# Fitting a helical minibinder to a DUF1007 family protein

The site on this DUF1007 family protein from Aurantimonadaceae posed a problem of mixed chemistry: a binder had to cover aromatic rings, leucines and prolines while accommodating the histidines and acidic side chains beside them. All structures here, and all verdicts on binding, came from computation rather than measurement.

Target sequence: MMAGTGRAGSIVGVWLASAVPVLAHPHVFVDARMTIQGDGHGRLTGLTNVWAMDELFSASVIPDFDANANGKLDKTELAAVGEQVRKSIAEWSFYTFVKVQGEEVALLPPKTFQVEWDDRTGKLLFRFDMQLRKPINLTTTPVTLTAFDKTYFVAFDFPDAARFTLKGMPAACHHEMVAPTPDEAEKIWMDTLSKLSPDEAPPEDGINFSEALATRLEVDCRAPLLAKSQLRE

Starting 84-residue binder: SADELREEIKELLEEVEPLIDRALEKAAENGSPNREQAVRIVLFLYISFAREFRRNEDDNEEKLEAIAKILKLMREFLEAFLES

The predicted pose of the binder on its target:
């Protein structure tokens, strides 16, 4: 269906932002899943990402890391892939963001970065945990979680709400997956892109479209506000 | 009808995808980071609409019309980009 954009480049070339004018820039699609981790008392403590990299990207990794030339990546070679990816995306915050009241809060880099090859799908799978520097009490404030790449190179797909799981949270906690609608995307197009001449760039101080188009998860463990008010009387 | 719009959207998706690939190639060959970024934004919009169309079996004609309209704008943008 979607045709590849020529030959796949090395994973190093993709995430090192090297400007070699040979082929079209690759792009990477990630089939994503996120587990929201709590402490059992309504505090958000961290998250787990599971990424299934697209087949084209996954296949492109094999020539660079298959040291024994058997056409497959063994456990040591997979670990080497994971270490290079981890180092390469650290400067982009692992494309993962947590916001409280519109302000980004600190996630710590993962201590482990697990890599597997899924023979059934031909895809690299990455799994890693990120802990918040400071837990967030979701009984007093909601939180927004997103995955996006502001440079428009990696696209994250969360096709439905089942891709988000809450663990270690009270039963009262709720979550909602929010994605932009076609009308919202058309409005962004008409307000910005349609006004550019072919040789203009979008303004850098405006809305980043990768963030604006990203799926986000809203998580809220607050009791009804009226219940608190009623108890004070 | 919703059926006619769905067929039109399917055709538009098939038309736009290779144009994006060619536009990315052209921008990379010309060393034009600003134009490359514009095409990448179109790519992200395309993914959003392709995902929405494939995921939802909704026959809401207003929604389908919006998807078709933005895909046509993408096609026009990309064709102009490739001609420039």
């Amino acid at each position: 269906m979607m045709a590849g954009t020529g030959r796949a480049g090395s994973i190093v070339g993709v995430w090192l932002a090297s400007a070699v004018p040979v082929l079209a820039h690759p792009h990477v699609f990630v089939d994503a899943r996120m587990t929201i981790q709590g402490d059992g008392h309504g505090r958000l403590t961290g998250l787990t990402n599971v990424w299934a990299m697209d087949e084209l990207f996954s296949a492109s990794v094999i020539p660079d890391f298959d040291a024994n030339a058997n056409g497959k990546l063994d456990k040591t070679e997979l670990a080497a892939v994971g270490e290079q990816v981890r180092k390469s995306i650290a400067e982009w915050s692992f494309y993962t963001f947590v916001k409280v009241q519109g302000e980004e809060v600190a996630l710590l880099p993962p201590k482990t970065f697990q890599v597997e090859w899924d023979d059934r799908t031909g895809k690299l799978l990455f799994r890693f945990d990120m802990q918040l520097r400071k837990p967030i009490n979701l009984t007093t404030t909601p939180v927004t979680l997103t995955a996006f790449d502001k440079t428009y190179f990696v696209a994250f797909d969360f096709p439905d709400a089942a891709r988000f799981t809450l663990k270690g949270m009270p039963a009262a906690c709720h979550h909602e997956m929010v994605a932009p609608t076609p009308d919202e995307a058309e409005k962004i197009w008409m307000d910005t892109l349609s006004k550019l001449s072919p040789d203009e760039a979008p303004p850098e101080d405006g809305i980043n479209f990768s963030e604006a188009l990203a799926t986000r998860l809203e998580v809220d463990c607050r009791a009804p506000l009226l219940a608190k008010s009623q108890l004070r009387e | 009808s919703a059926d006619e719009l769905r067929e039109e959207i399917k055709e538009l998706l098939e038309e736009v995808e290779p144009l994006i690939d060619r536009a990315l190639e052209k921008a990379a060959e010309n060393g034009s980071p600003n134009r490359e970024q514009a095409v990448r934004i179109v790519l992200f919009l395309y993914i959003s609409f392709a995902r929405e169309f494939r995921r939802n079996e909704d026959d809401n004609e207003e929604k389908l019309e919006a998807i078709a309209k933005i895909l046509k704008l993408m096609r026009e943008f990309l064709e102009a980009f490739l001609e420039s």

The binder's second helix ran across the site, while its third lay against the target helix bearing W189. Each design was built from, and compared with, the best so far, called the working design.

## The central helix

R40K/F44K/I70V was predicted to diminish binding. Binder R40 had hydrogen-bonded to the backbone of target P26 and Y152, F44 had rested against target Y152, V154, A155 and S210, and I70 against target E186 and W189. The variant could not be placed reliably, although a charge in this largely nonpolar patch was a plausible liability.

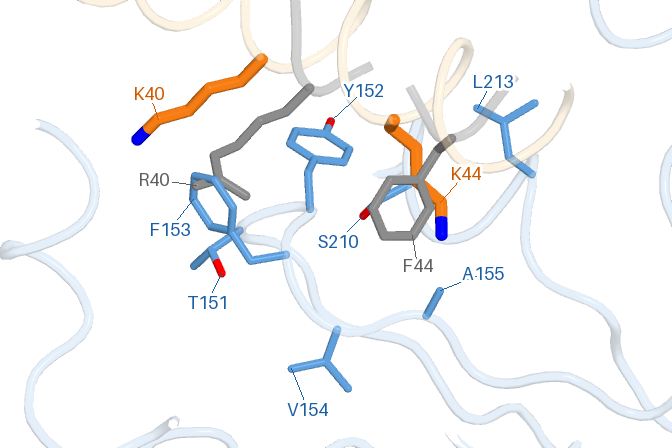
F44K and R40K near target Y152, F153 and S210, with old side chains gray, new ones orange and target residues blue. Only one of the repeated predictions is pictured each time, with dashes for its possible hydrogen bonds; a bond that most other predictions lack is treated as absent in the text.

S48W was predicted to boost binding and became the working design. The serine had lacked a steady partner, whereas tryptophan reached target P180, T181, P182, A185 and L213 and hydrogen-bonded to the L213 backbone. The pose shifted, and the large ring probably filled space that serine had left empty.

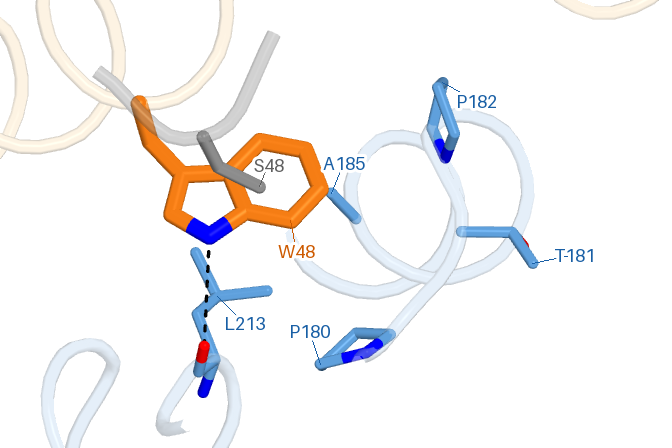
S48W beside target P180, P182, A185 and L213.

L43E/R51Q/L73A left predicted binding about the same and was not kept. Binder E43 gained a hydrogen bond to target H27, Q51 gave up arginine's salt bridge to target D157, and A73 still touched target W189. Gains and losses may have cancelled.

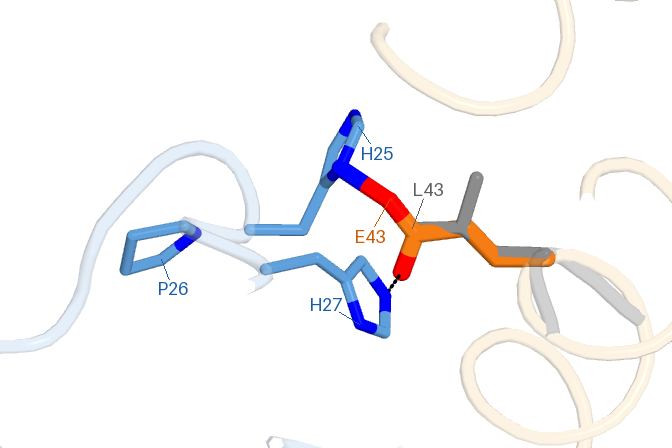
L43E beside target H25, P26 and H27.

With E36K/F49W, binding was predicted to diminish. Binder position 36 had no steady partner either way. W49 added target T181 to phenylalanine's contacts with P182 and A185, but neighbouring W48 lost T181, suggesting that the two bulky rings competed for room.

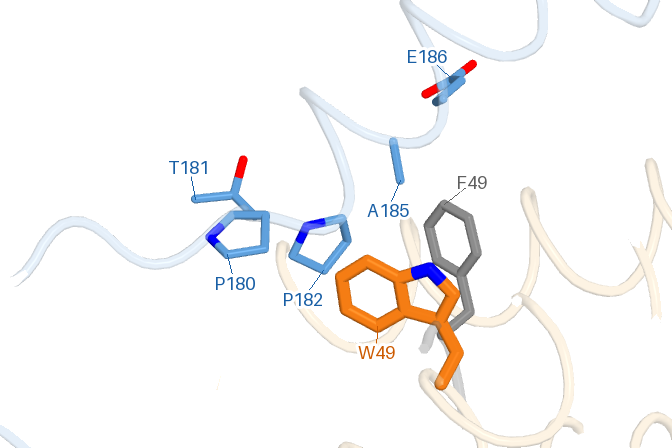
F49W near target T181, P182 and A185.

W48Q/K63L/A66E was predicted to diminish binding sharply. Binder Q48 forfeited the tryptophan's contacts and only grazed target A155, while L63 stayed against target P182. E66 brought a negative charge close to target D183, so both lost packing and repulsion could have contributed.

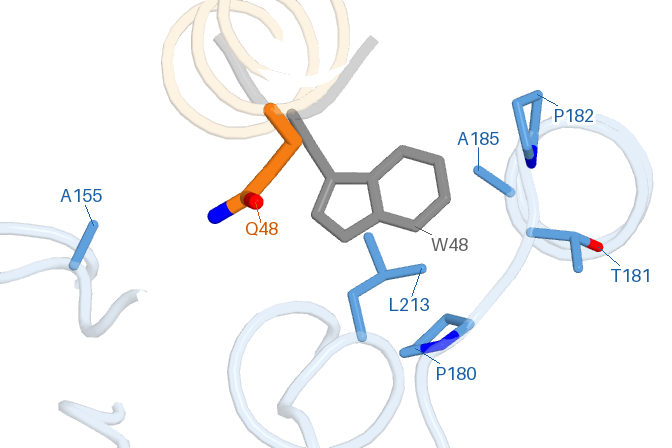
W48Q with target A155, P180, P182 and L213.

## The polar margins and the core between them

A28E/L43D was predicted to boost binding, and both swaps were carried forward. Binder position 28 had no steady target contact before or after. Where L43 had leaned on target P26 and H27, aspartate hydrogen-bonded to both H25 and H27, and binder I20 also met H25. A short carboxylate seemed well matched to these histidines, though it was not tested alone.

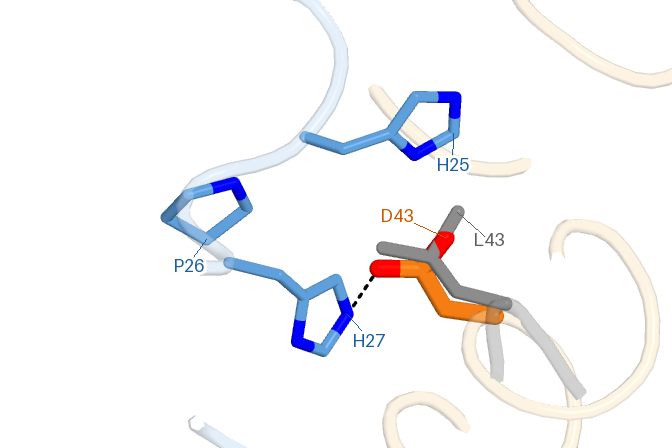
L43D with target H25, P26 and H27.

A large drop in binding was predicted for V42T/R55H. Binder T42 added a hydrogen bond to target W189, while H55 replaced a salt bridge to target D157 with a hydrogen bond and stayed against P159. Binder A66 lost target P182 and D183, but the contacts did not clearly explain so large a decline.

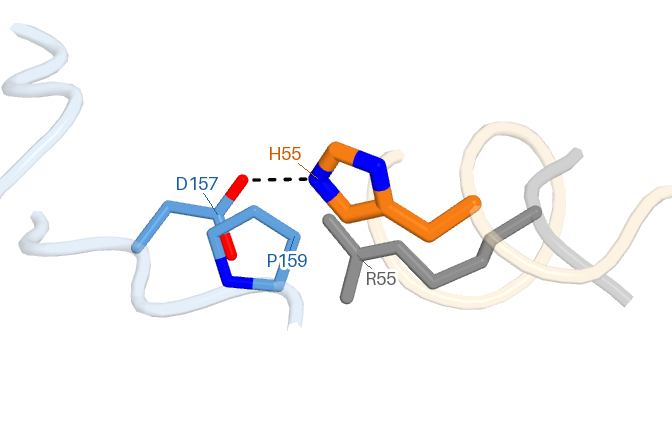
R55H next to target D157 and P159.

E52D/I70F was also predicted to diminish binding greatly. Shortening binder E52 removed its faint touch on target P182. F70 added target A185 to isoleucine's contacts with E186 and W189, yet W48 lost target T181 and P182, and F44 lost L213. The added bulk may have disturbed packing nearby.

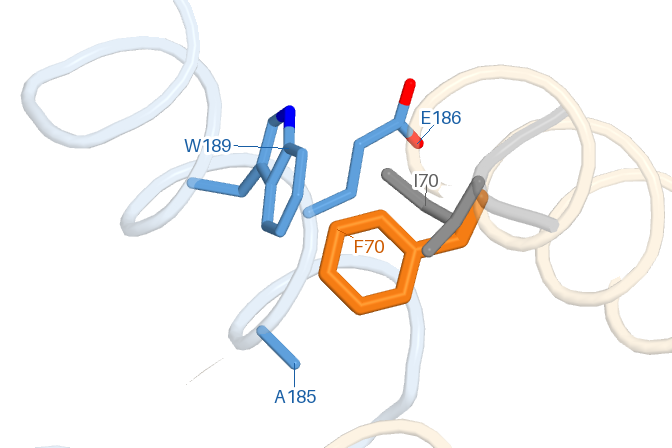
I70F against target A185, E186 and W189.

For F44A/F77V, predicted binding fell steeply. Binder F44 had nestled among target Y152, F209, S210 and L213, and alanine retained only Y152. W48 also lost its backbone hydrogen bond. Position 77 had no steady contact in either form, making the missing ring at 44 the likelier cause.

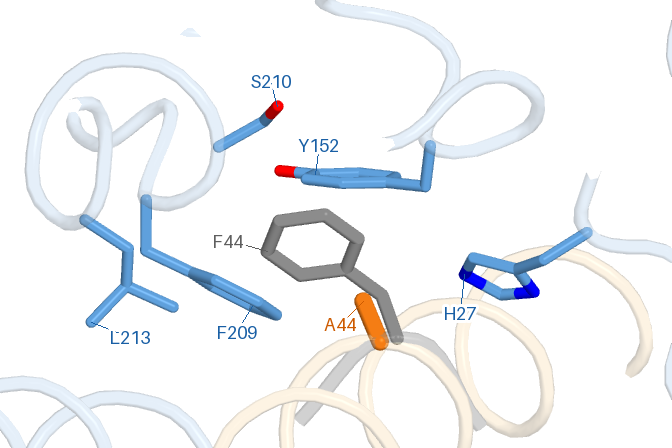
F44A among target Y152, F209, S210 and L213.

N34Y/F44A was likewise predicted to diminish binding severely. Binder Y34 settled against target A201, where asparagine had only brushed the loop, but A44 again reached only target Y152. The repeated pattern supported a need for a large hydrophobic side chain at 44, although neither design isolated it.

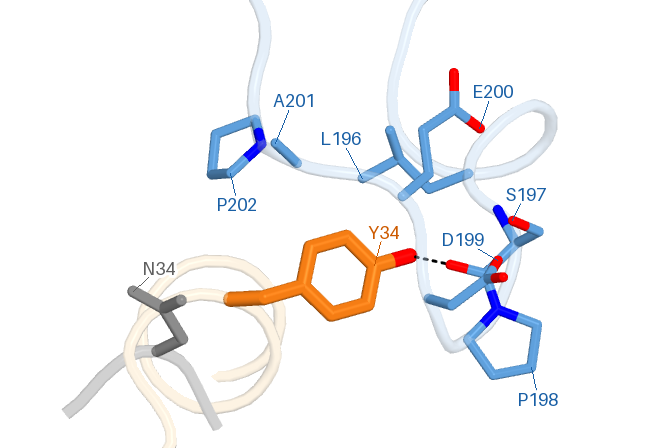
N34Y along the target loop from L196 to P202.

## The strand edge and the proline-rich loop

V42T/R51F/K63V was predicted to boost binding and became the working design. Binder T42 hydrogen-bonded to target W189, and V63 largely withdrew from target P182. F51 traded arginine's bonds to target F156 and D157 for contact with the ring of F29. The pose shifted, bringing binder N34 against target L196 and into a hydrogen bond with the S197 backbone. Aromatic packing and the new fit may both have helped; V42T had also appeared in a poorer design, so its own value remained uncertain.

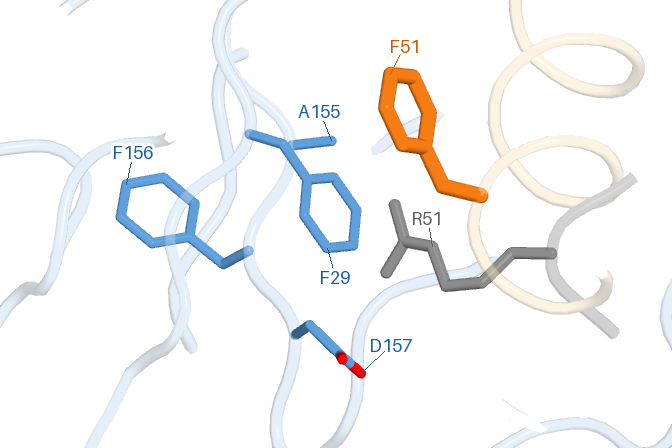
R51F near target F29, F156 and D157.

N34M/R55K was predicted to diminish binding by a wide margin. Binder N34 had hydrogen-bonded to the backbone of target S197 and E200, which methionine's side chain could not do, and M34 touched A201 instead. K55 preserved the salt bridge to target D157, so the lost hold on the loop seemed the stronger explanation.

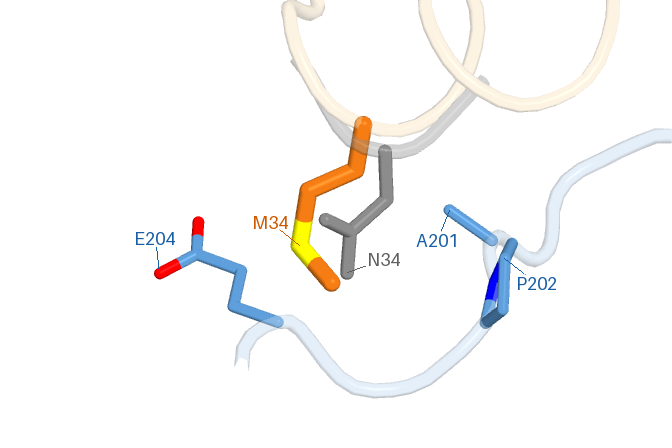
N34M near target A201 and P202, with the old binder laid onto the new pose.

A boost in binding was predicted for R55H/F77V, and both swaps were kept. Binder H55 exchanged the salt bridge to target D157 for a hydrogen bond and gained P159, while F51 added target A155. The smaller V77 kept target W189 but released L193. Each swap had earlier belonged to a much poorer design, so their effects apparently depended on the accompanying residues and pose.

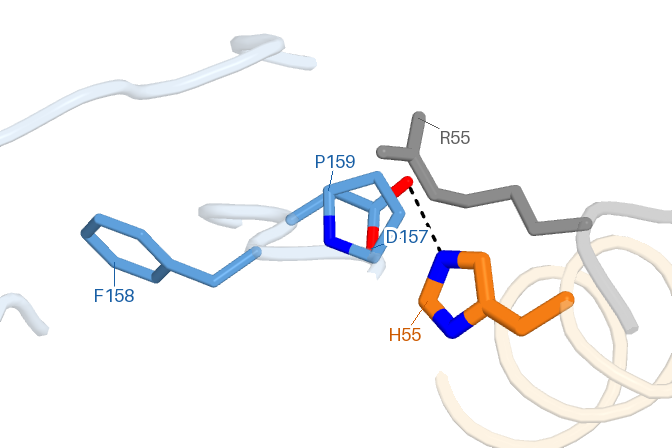
R55H with target D157, F158 and P159, with the old binder laid onto the new pose.

## Around the target's tryptophan helix

L45Q alone was predicted to diminish binding drastically. Binder L45 had sat against target W189 and F209, and the variant yielded no trustworthy arrangement. A polar amide was probably a poor substitute for leucine between these aromatic rings.

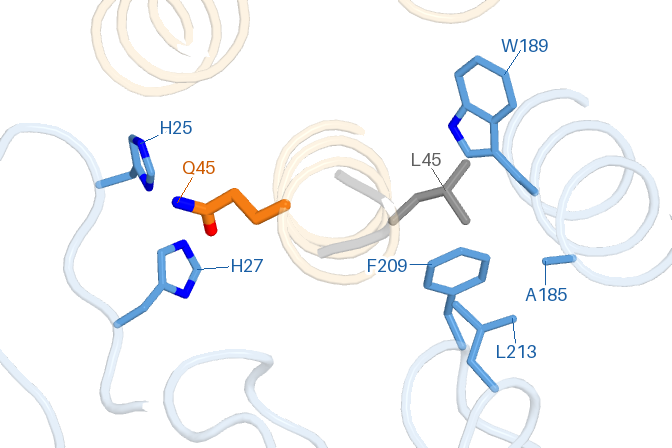
L45Q near target W189, F209 and L213, with the variant laid onto the earlier design's pose.

N34Y/I70F/L73A was predicted to diminish binding. Binder Y34 lay along target L196, S197 and P198 without asparagine's backbone hydrogen bonds. F70 added target D183, but binder K69 lost its salt bridge to that residue, and A73 no longer reached target E186 or W189. The new packing apparently did not repay these losses.

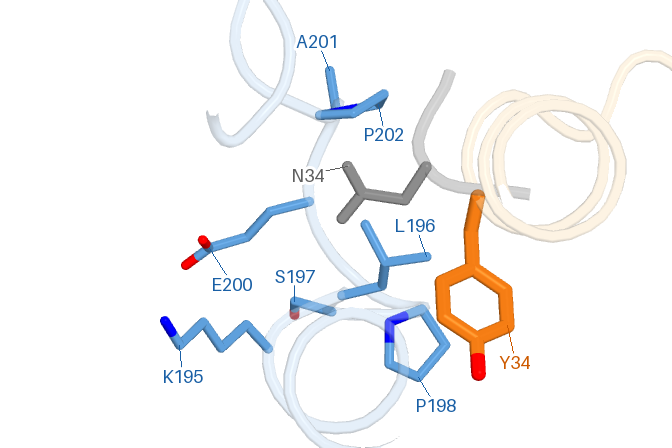
N34Y beside target L196, S197 and P198.

Binding was predicted to diminish heavily with E7R/I70F. Binder position 7 had no steady contact before or after. F70 touched target E186 and W189, where isoleucine had touched P182 and E186. Binder K69 again lost its salt bridge to target D183, and L73 lost E186, suggesting that the ring unsettled its neighbours.

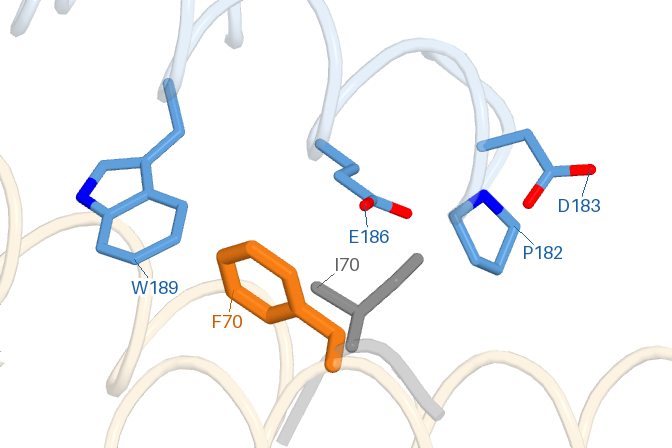
I70F among target P182, D183, E186 and W189.

## The complete interface

The best design overall carried A28E/V42T/L43D/S48W/R51F/R55H/K63V/F77V. It was predicted to bind far better than the start, with a confidently modelled interface.

Final sequence: SADELREEIKELLEEVEPLIDRALEKAEENGSPNREQAVRITDFLYIWFAFEFRHNEDDNEEVLEAIAKILKLMREVLEAFLES

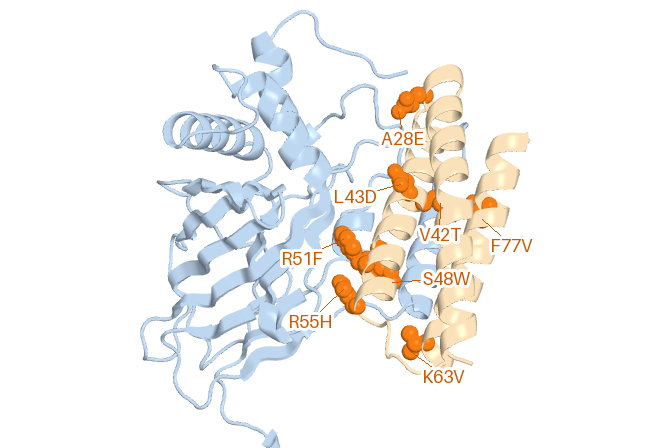
The final complex, with the target pale blue, the binder pale orange and side chains that differ from the start as orange spheres.

The predictions favored a hydrophobic core on the binder's second helix: I41 and F44 against target Y152 and F209, L45 against target W189 and F209, and W48 between the target's P180–A185 stretch and L213. Tryptophan at 48 and leucine at 45 had the clearest support, from single swaps.

Around that core, they favored short hydrogen-bonding side chains: binder D43 for target H25 and H27, N34 for the target backbone at S197 and E200, and, depending on context, T42 for target W189 and H55 for target D157. Binder F51 supplied a ring for target F29, and K69 a positive charge for target D183 and E186. These preferences were less certain, coming from combined swaps or, for K69, from contacts alone.

The predictions disfavored glutamine at binder positions 45 and 48, alanine or lysine at 44, and replacement of N34. Designs with larger rings at 49 or 70, or an acid at 66 near target D183, also fared worse, though always alongside other swaps.